# Editing a minibinder against Protease I

The target was Protease I from Clostridia.

Target sequence: MTGRKKKIVVLAEEGYEDLELWYPAIRLREEGYHVDIVGSGSQKKYTGKYGTTVQVDLDYDAILSKDYDGIIVPGGWAPDKLRRCQGILDLVKEFADEGKLLATICHGGWVFISAKVVKGYKMTCVNAIIDDIENAGATYIDDEVIVDRNMITSRTPKDLPSFMKAIIDFLQQ

Starting binder: GPFAGLTPEEALARMLALLSDEQARLLFRIVDKMEEAYDGTQTIDELLRQVATPEEYAEFRRIREIMAEAFQ

The predicted pose of the binder on its target:
């Protein structure tokens, strides 16, 4: 880990689910990974559903996917805005085409749906978007974490320990 | 580090330890109402004004200032 450490994008937008952003970001930083909080360009910092704040490190248009090892999409209200930003969707597609980590939790699956990268994957999500996942061509499985190749998904904040264990295991390969 | 070994429940408890019980109850009740009212077009302030009385609005704004420091 002391040479080139792996670098992970964590997406952010207004109304992010506070635990679903902060738990992964801090857990990965403590494991020795570099984490950039990446925004849509709409603001320089965002406020979560419960009032925490996060400073944007870079916006999507400053990201070269070749410099990163994966992308994590927190839930909350943020995915509804993120999936409307074509630049965010194009970035997700680049990570997908390169076979890099695609990880999301809760409503974050909307972003992967809109980026058109879920077809043929097994996935989980919050129950509110099961139909969206299935209509986009994924197979929904109700479990705290589903790992299918580079796609790692979970449902709600209580699943965060299993979610992060799977992500860290993937990154260590 | 600050989250080494914390469960999501412990991280949430750290967030909520900044608040009184009354503030925490208000926070969750208002967020639930905003979640019900959210249609993708509102800012958080617009949602808050839509679902909160003037007294709740003022207290929720104080709560947000406190919460802004949770992970600083």
């Amino acid at each position: 880990m002391t040479g080139r450490k792996k670098k992970i994008v964590v997406l952010a937008e207004e109304g992010y689910e506070d635990l679903e952003l902060w738990y992964p970001a801090i857990r990965l930083r403590e494991e020795g990974y570099h984490v950039d909080i990446v925004g849509s360009g709409s603001q320089k910092k965002y406020t979560g559903k419960y009032g925490t704040t996060v400073q944007v490190d870079l916006d999507y248009d400053a990201i070269l996917s070749k410099d990163y090892d994966g992308i994590i999409v927190p839930g909350g209200w943020a995915p509804d805005k993120l999936r409307r930003c074509q630049g965010i969707l194009d970035l997700v597609k680049e990570f997908a085409d390169e076979g890099k980590l695609l990880a999301t939790i809760c409503h974050g699956g909307w972003v992967f749906i809109s980026a058109k990268v879920v077809k043929g994957y097994k996935m989980t999500c919050v129950n509110a978007i099961i139909d969206d996942i299935e209509n986009a061509g994924a197979t929904y499985i109700d479990d705290e974490v589903i790992v299918d190749r580079n796609m790692i998904t979970s449902r709600t904040p209580k699943d965060l320990p299993s979610f992060m264990k799977a992500i860290i295991d993937f990154l260590q390969q | 580090g600050p989250f080494a070994g914390l469960t999501p429940e412990e991280a949430l408890a750290r967030m909520l330890a900044l608040l009184s019980d009354e503030q925490a109850r208000l926070l969750f009740r208002i967020v639930d109402k905003m979640e019900e009212a959210y249609d993708g077009t509102q800012t958080i302030d617009e949602l808050l004004r839509q679902v909160a009385t003037p007294e709740e609005y003022a207290e929720f704004r104080r709560i947000r200032e406190i919460m802004a420091e949770a992970f600083q």

All structures and binding effects here were computed, not measured.

## 1. E35D

Binder Glu35, in helix 2, formed a salt bridge with target Lys49 and rested against Trp77. With E35D introduced, predicted affinity rose, and this variant became the baseline. Asp35 kept both interactions and added a hydrogen bond to Trp77. The shorter side chain probably placed its carboxylate where it could serve both partners.

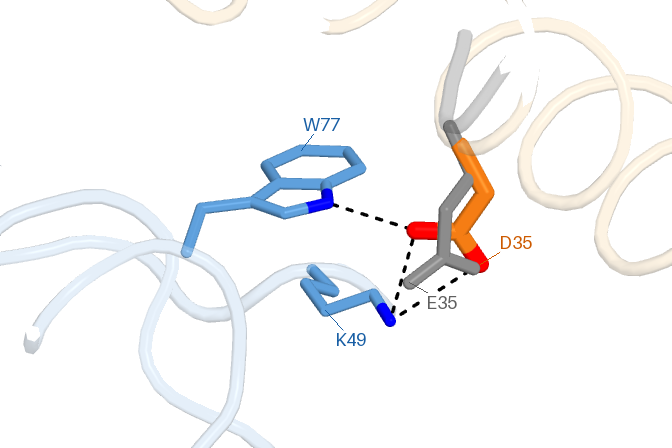
E35D beside target Lys49 and Trp77, with the old side chain gray, the new one orange and target residues blue. Only one of the repeated predictions is pictured each time, with dashes for its possible hydrogen bonds; the discussion ignores those that don't recur across predictions.

## 2. G5Y and F28M

Consider G5Y with F28M. Binder Gly5, in the opening loop, had no lasting target contact, while Phe28 in helix 2 lay against target Tyr50. Predicted affinity was about the same, so the baseline stayed. Tyr5 found no steady partner, Met28 still met Tyr50, and binder Met15 now reached it too. A flexible hydrophobic side chain seemed an adequate substitute for the ring.

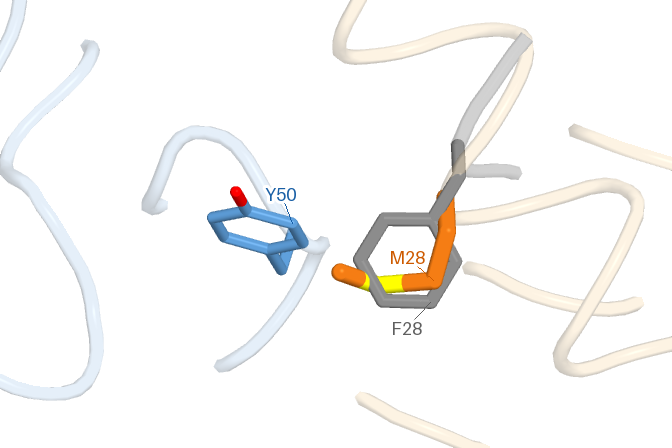
F28M next to target Tyr50.

## 3. L47G and F71M

Binder Leu47, in helix 3, touched target Trp77, and Phe71, near the C-terminus, nestled against Trp22, Ile26 and Thr52. Here's what L47G with F71M did: it lowered predicted affinity sharply. Gly47 lost Trp77, and Met71 kept only Thr52. Other contacts went too, including the hydrogen bond from binder Ala68 to target Thr53. Both edits removed hydrophobic surface, and glycine may have loosened the helix, so either could have been responsible.

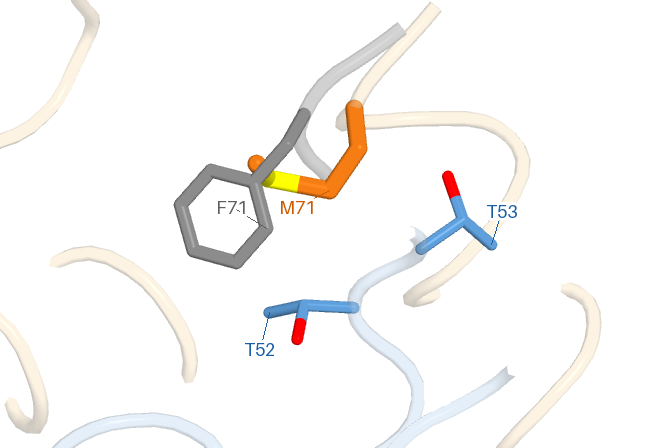
F71M near target Thr52 and Thr53, with the old binder laid onto the new pose.

## 4. V31E and R64H

Binder Val31, in helix 2, sat against target Lys49 and Tyr50, and Arg64, in helix 4, touched Thr47. With V31E and R64H introduced, predicted affinity fell steeply. No reliable binding pose emerged. Pressing a carboxylate against Tyr50 could have been costly despite the nearby lysine, but the histidine's share could not be separated out.

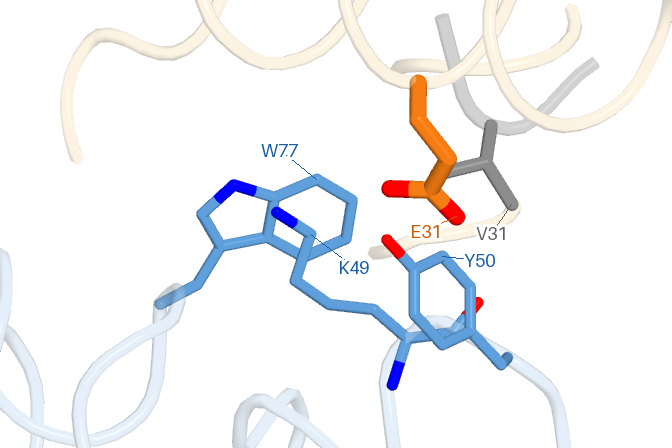
V31E among target Lys49, Tyr50 and Trp77.

## 5. Y38D

Consider Y38D. Binder Tyr38, in the loop after helix 2, leaned on target Trp77 and hydrogen-bonded to Asp80. Predicted affinity was far below the baseline's, and the binder could not be placed with confidence. Aspartate lacked the tyrosine's ring and donor hydroxyl, and it probably brought a repelling charge toward Asp80.

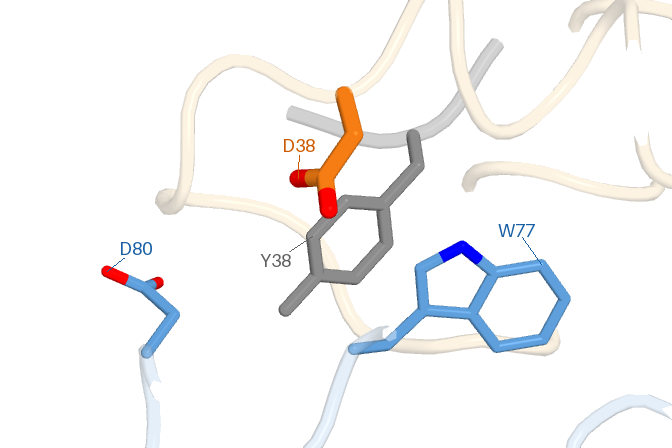
Y38D with target Trp77 and Asp80.

## 6. F3D and Y38A

Binder Phe3, in the opening loop, touched target Ile26, while Tyr38 engaged Trp77 and Asp80. Here's what F3D with Y38A did: it cut predicted affinity heavily. The binding pose became uncertain. Alanine added no charge at 38, hinting that losing the tyrosine mattered in itself, though an aspartate facing hydrophobic Ile26 may also have hurt.

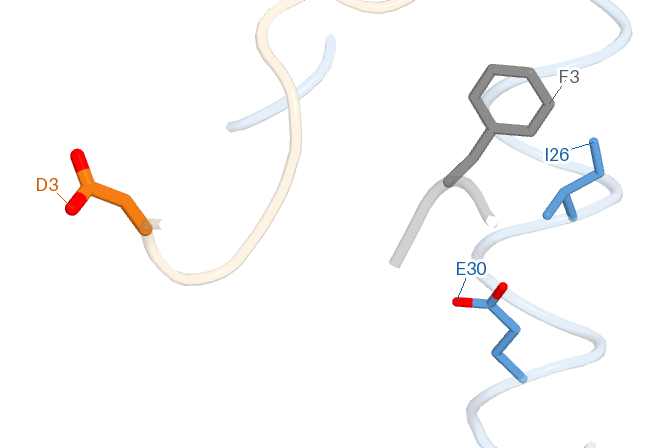
F3D near target Ile26 and Glu30, with the variant laid onto the earlier design's pose.

## 7. T7S and P8L

Binder Thr7 only grazed target Tyr23, and Pro8, at the start of helix 1, lay against Pro157, Lys158, Leu160 and Pro161. With T7S and P8L introduced, predicted affinity rose greatly, and both edits joined the baseline.

Ser7 still only brushed Tyr23. Leu8 gave up Pro157 but reached Tyr23 while keeping the other partners. Binder Leu6 took over Ile26 from Phe3 and gained a backbone hydrogen bond to target Glu30, and binder Met15 met Tyr50. Leucine plausibly filled this largely hydrophobic patch better and let the loop resettle, although neither edit was tested alone.

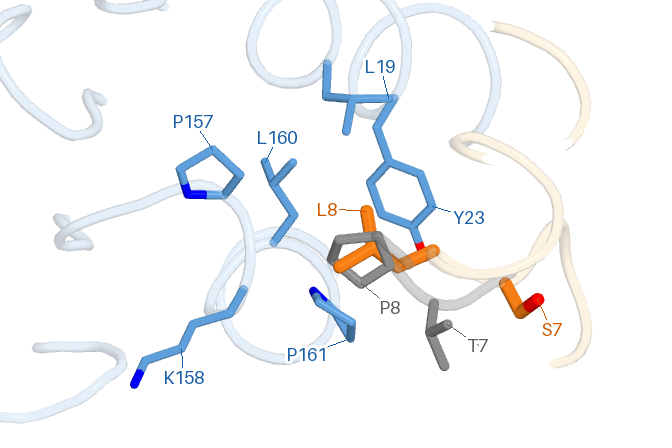
P8L and T7S with target Leu19, Tyr23, Pro157, Lys158, Leu160 and Pro161.

## 8. F3L and Y38N

Consider F3L with Y38N. Binder Phe3 no longer had a steady partner, while Tyr38 still held target Trp77 and Asp80. Predicted affinity was much lower, and the binder adopted a different pose. Leu3 stayed disengaged. Asn38 touched Trp77 but hydrogen-bonded to Tyr50 instead of Asp80. Asparagine was probably too short to reproduce the tyrosine's bridge, making it the likelier cause.

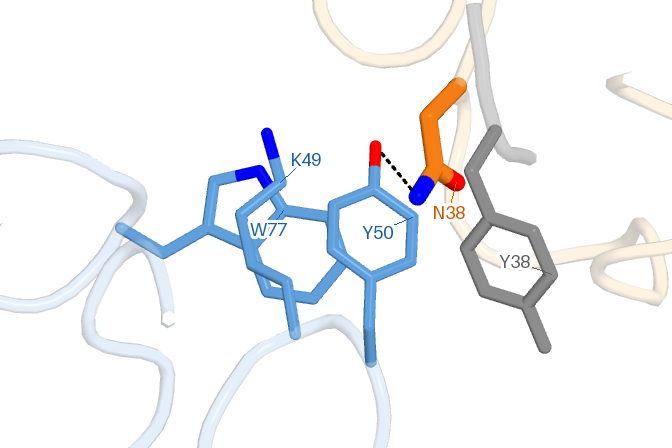
Y38N with target Lys49, Tyr50 and Trp77, the old binder laid onto the new pose.

## 9. D35A

Binder Asp35 formed a salt bridge with target Lys49 and both touched and hydrogen-bonded to Trp77. Here's what D35A did: it lowered predicted affinity drastically. No dependable pose remained. A methyl group could make neither polar interaction, so this single edit suggested that the carboxylate was an anchor.

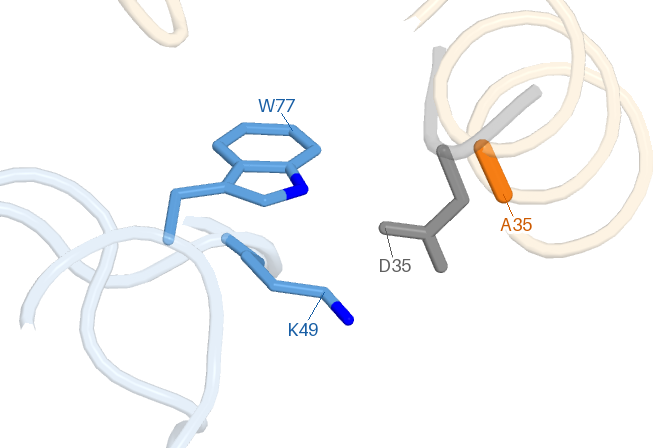
D35A near target Lys49 and Trp77, with the variant laid onto the earlier design's pose.

## 10. G5N and A68I

Binder Gly5 skimmed target Arg27 and Glu30. Ala68, in helix 4, hydrogen-bonded through its backbone to the backbone of target Gly51 and to Thr53. With G5N and A68I introduced, predicted affinity dropped a long way, and the binder's placement was unresolved. Position 5 had accepted tyrosine in variant 2, so suspicion fell on the branched isoleucine, which may have prevented the close approach those bonds required.

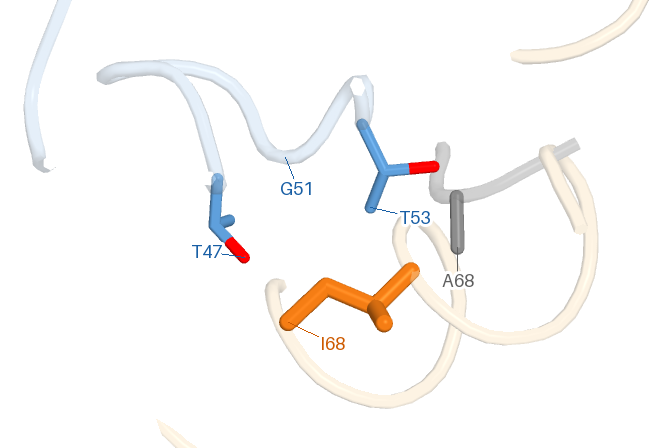
A68I beside target Thr47, Gly51 and Thr53.

## 11. G40K

Consider G40K. Binder Gly40, in the loop between helices 2 and 3, made a backbone hydrogen bond to target Arg84. Predicted affinity was greatly reduced. The pose changed, leaving Lys40 without a steady partner. Lysine may have been repelled by Arg84, or the turn may have needed backbone angles that glycine adopts most easily.

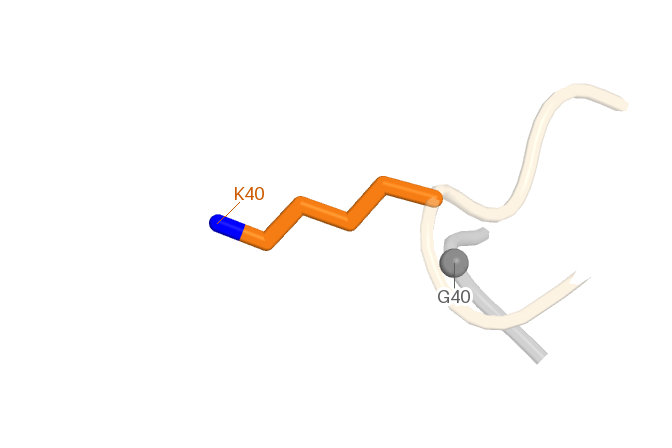
G40K with the old binder laid onto the new pose and no target residue close enough to draw.

## 12. L27M and G40H

Binder Leu27, in helix 2, rested on target Tyr50, and Gly40 had its backbone bond to Arg84. Here's what L27M with G40H did: it sent predicted affinity far down.

Met27 kept Tyr50. His40 touched target Asp80 and Arg84 and hydrogen-bonded to Arg84 and, through backbone, Lys81. However, binder Tyr38 traded its hydrogen bond to Asp80 for simple contact, Arg64 lost its bond to target Gly48, and Met15 left Thr52. Together with G40K, this suggested that a side chain at 40 disturbed the fit, though L27M could have contributed.

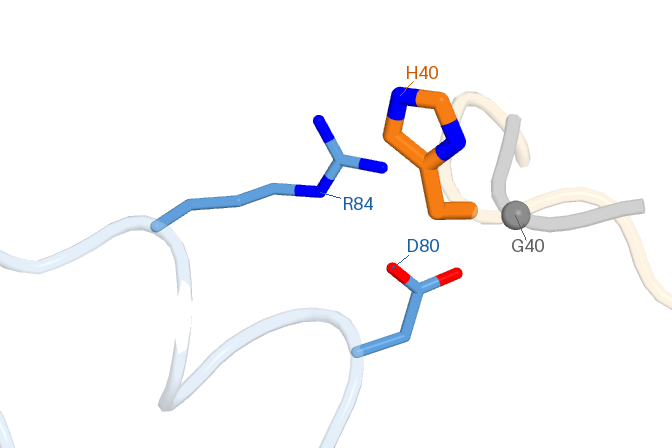
G40H with target Asp80 and Arg84.

## 13. L6D and R64H

Binder Leu6 lay against target Ile26 and made backbone hydrogen bonds to Tyr23 and Glu30. Arg64 touched target Gly51 and hydrogen-bonded to the Gly48 backbone. With L6D and R64H introduced, predicted affinity fell markedly.

Asp6 held none of the leucine's contacts, and His64 touched Tyr50 and Gly51 without the hydrogen bond. Binder Met15 lost target Tyr50 and Thr52, and new contacts from binder Phe3, Ile44 and Gln72 did not compensate. An acid probably suited neither Ile26 nor Glu30, but R64H, shared with variant 4, was also suspect.

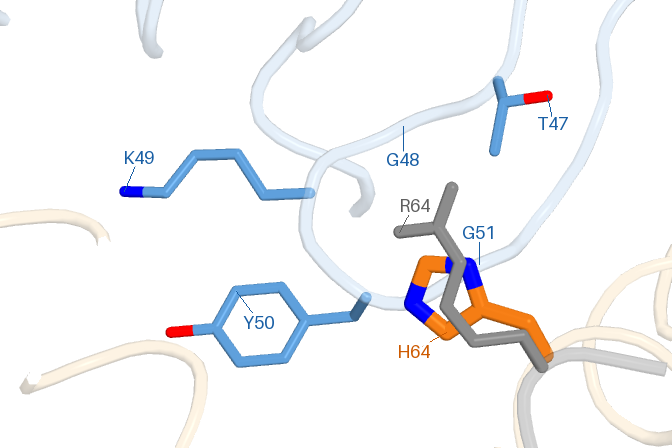
R64H along target Thr47, Gly48, Lys49, Tyr50 and Gly51.

## 14. Y38D and F71L

Consider Y38D with F71L. Binder Tyr38 spanned target Trp77 and Asp80, and Phe71 fitted against Trp22, Ile26 and Thr52. Predicted affinity was far lower, with no trustworthy pose. Y38D alone had done as much in variant 5, so this said little about whether leucine could replace the ring at 71.

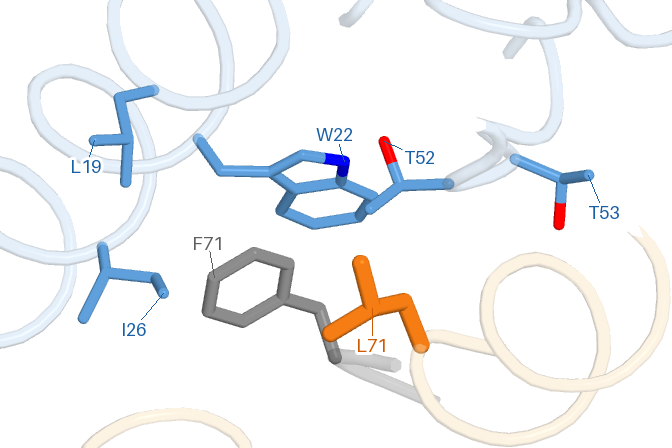
F71L near target Leu19, Trp22, Ile26, Thr52 and Thr53, with the variant laid onto the earlier design's pose.

## 15. F3K and I44A

Binder Phe3 had no stable contact, and Ile44, in helix 3, pressed against target Glu14 and Trp77. Here's what F3K with I44A did: it raised predicted affinity, and both edits entered the baseline.

Lys3 had no steady partner, and Ala44 only brushed Trp77. Binder Leu12 gained target Leu19, while Met15 lost Tyr50 and Arg64 lost its bond to Gly48. These contacts did not clearly explain the gain. Alanine may have eased crowding, or lysine may have better suited an exposed position.

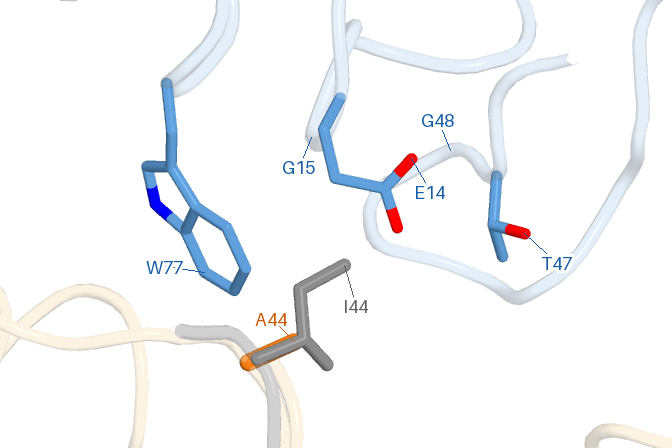
I44A with target Glu14, Gly15, Thr47, Gly48 and Trp77.

## 16. A44L and R64I

Binder Ala44 lightly touched target Trp77, and Arg64 lay against Gly51. With A44L and R64I introduced, predicted affinity fell substantially. The binder shifted pose, and neither new residue held a target contact. Leucine may have crowded the site, but isoleucine had been tolerated at 44, so losing the long, charged Arg64 was at least as plausible a cause.

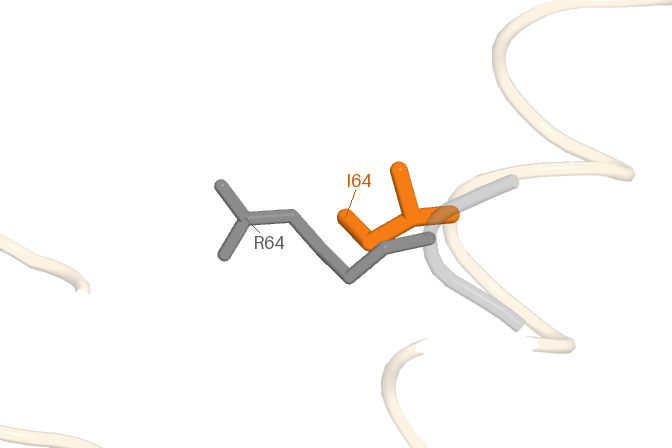
R64I with the old binder laid onto the new pose and no target residue within drawing range.

## 17. M15N and D35N

Consider M15N with D35N. Binder Met15, in helix 1, touched target Leu19 and Thr52, while Asp35 paired with Lys49 and hydrogen-bonded to Trp77. Predicted affinity was much reduced, and no convincing pose was found. Asn35 kept aspartate's shape without its charge, so the result fitted a need for the salt bridge. Putting polar Asn15 against Leu19 could also have been responsible.

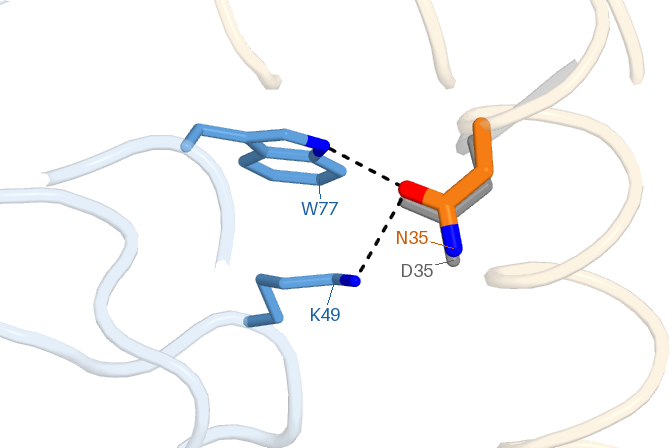
D35N beside target Lys49 and Trp77.

## The resulting design

Variant 15 was the best overall, carrying F3K, T7S, P8L, E35D and I44A. Its predicted affinity was far above the starting binder's, and its interface was modelled with confidence.

Final binder: GPKAGLSLEEALARMLALLSDEQARLLFRIVDKMDEAYDGTQTADELLRQVATPEEYAEFRRIREIMAEAFQ

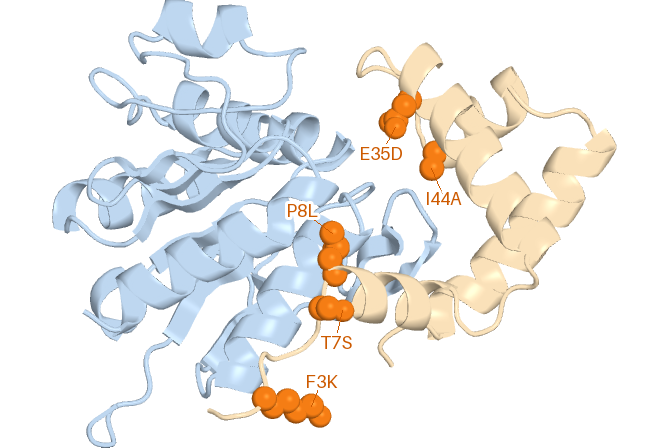
The whole final complex, with the target pale blue, the binder pale orange and side chains that differ from the start as orange spheres.

## What the predictions favored

The clearest preferences, backed by single edits, lay around target Trp77. The predictions favored an acid at binder position 35, preferably aspartate, to engage Lys49 and Trp77. They also favored tyrosine at 38 to span Trp77 and Asp80, and glycine at 40 beside Arg84.

Evidence elsewhere came from paired edits or retained contacts. Favored designs had binder Leu8 against target Tyr23, Leu160 and Pro161, Leu6 against Ile26, and Met15 against Leu19. Hydrophobic residues at binder 27, 28, 31 and 67 surrounded target Tyr50, while binder Met34 and Leu47 covered Trp77. Binder Phe71 met target Trp22, Ile26 and Thr52, and Arg64 and a small Ala68 lay along Gly51. Positions 3, 5, 7, 28 and 44 allowed some change.

The predictions argued against removing the charge at 35, shrinking Tyr38 or adding a large side chain at 40. Less certainly, they disfavored polar residues at 6, 15 and 31, bulk at 68, and replacing Leu47, Arg64 or Phe71.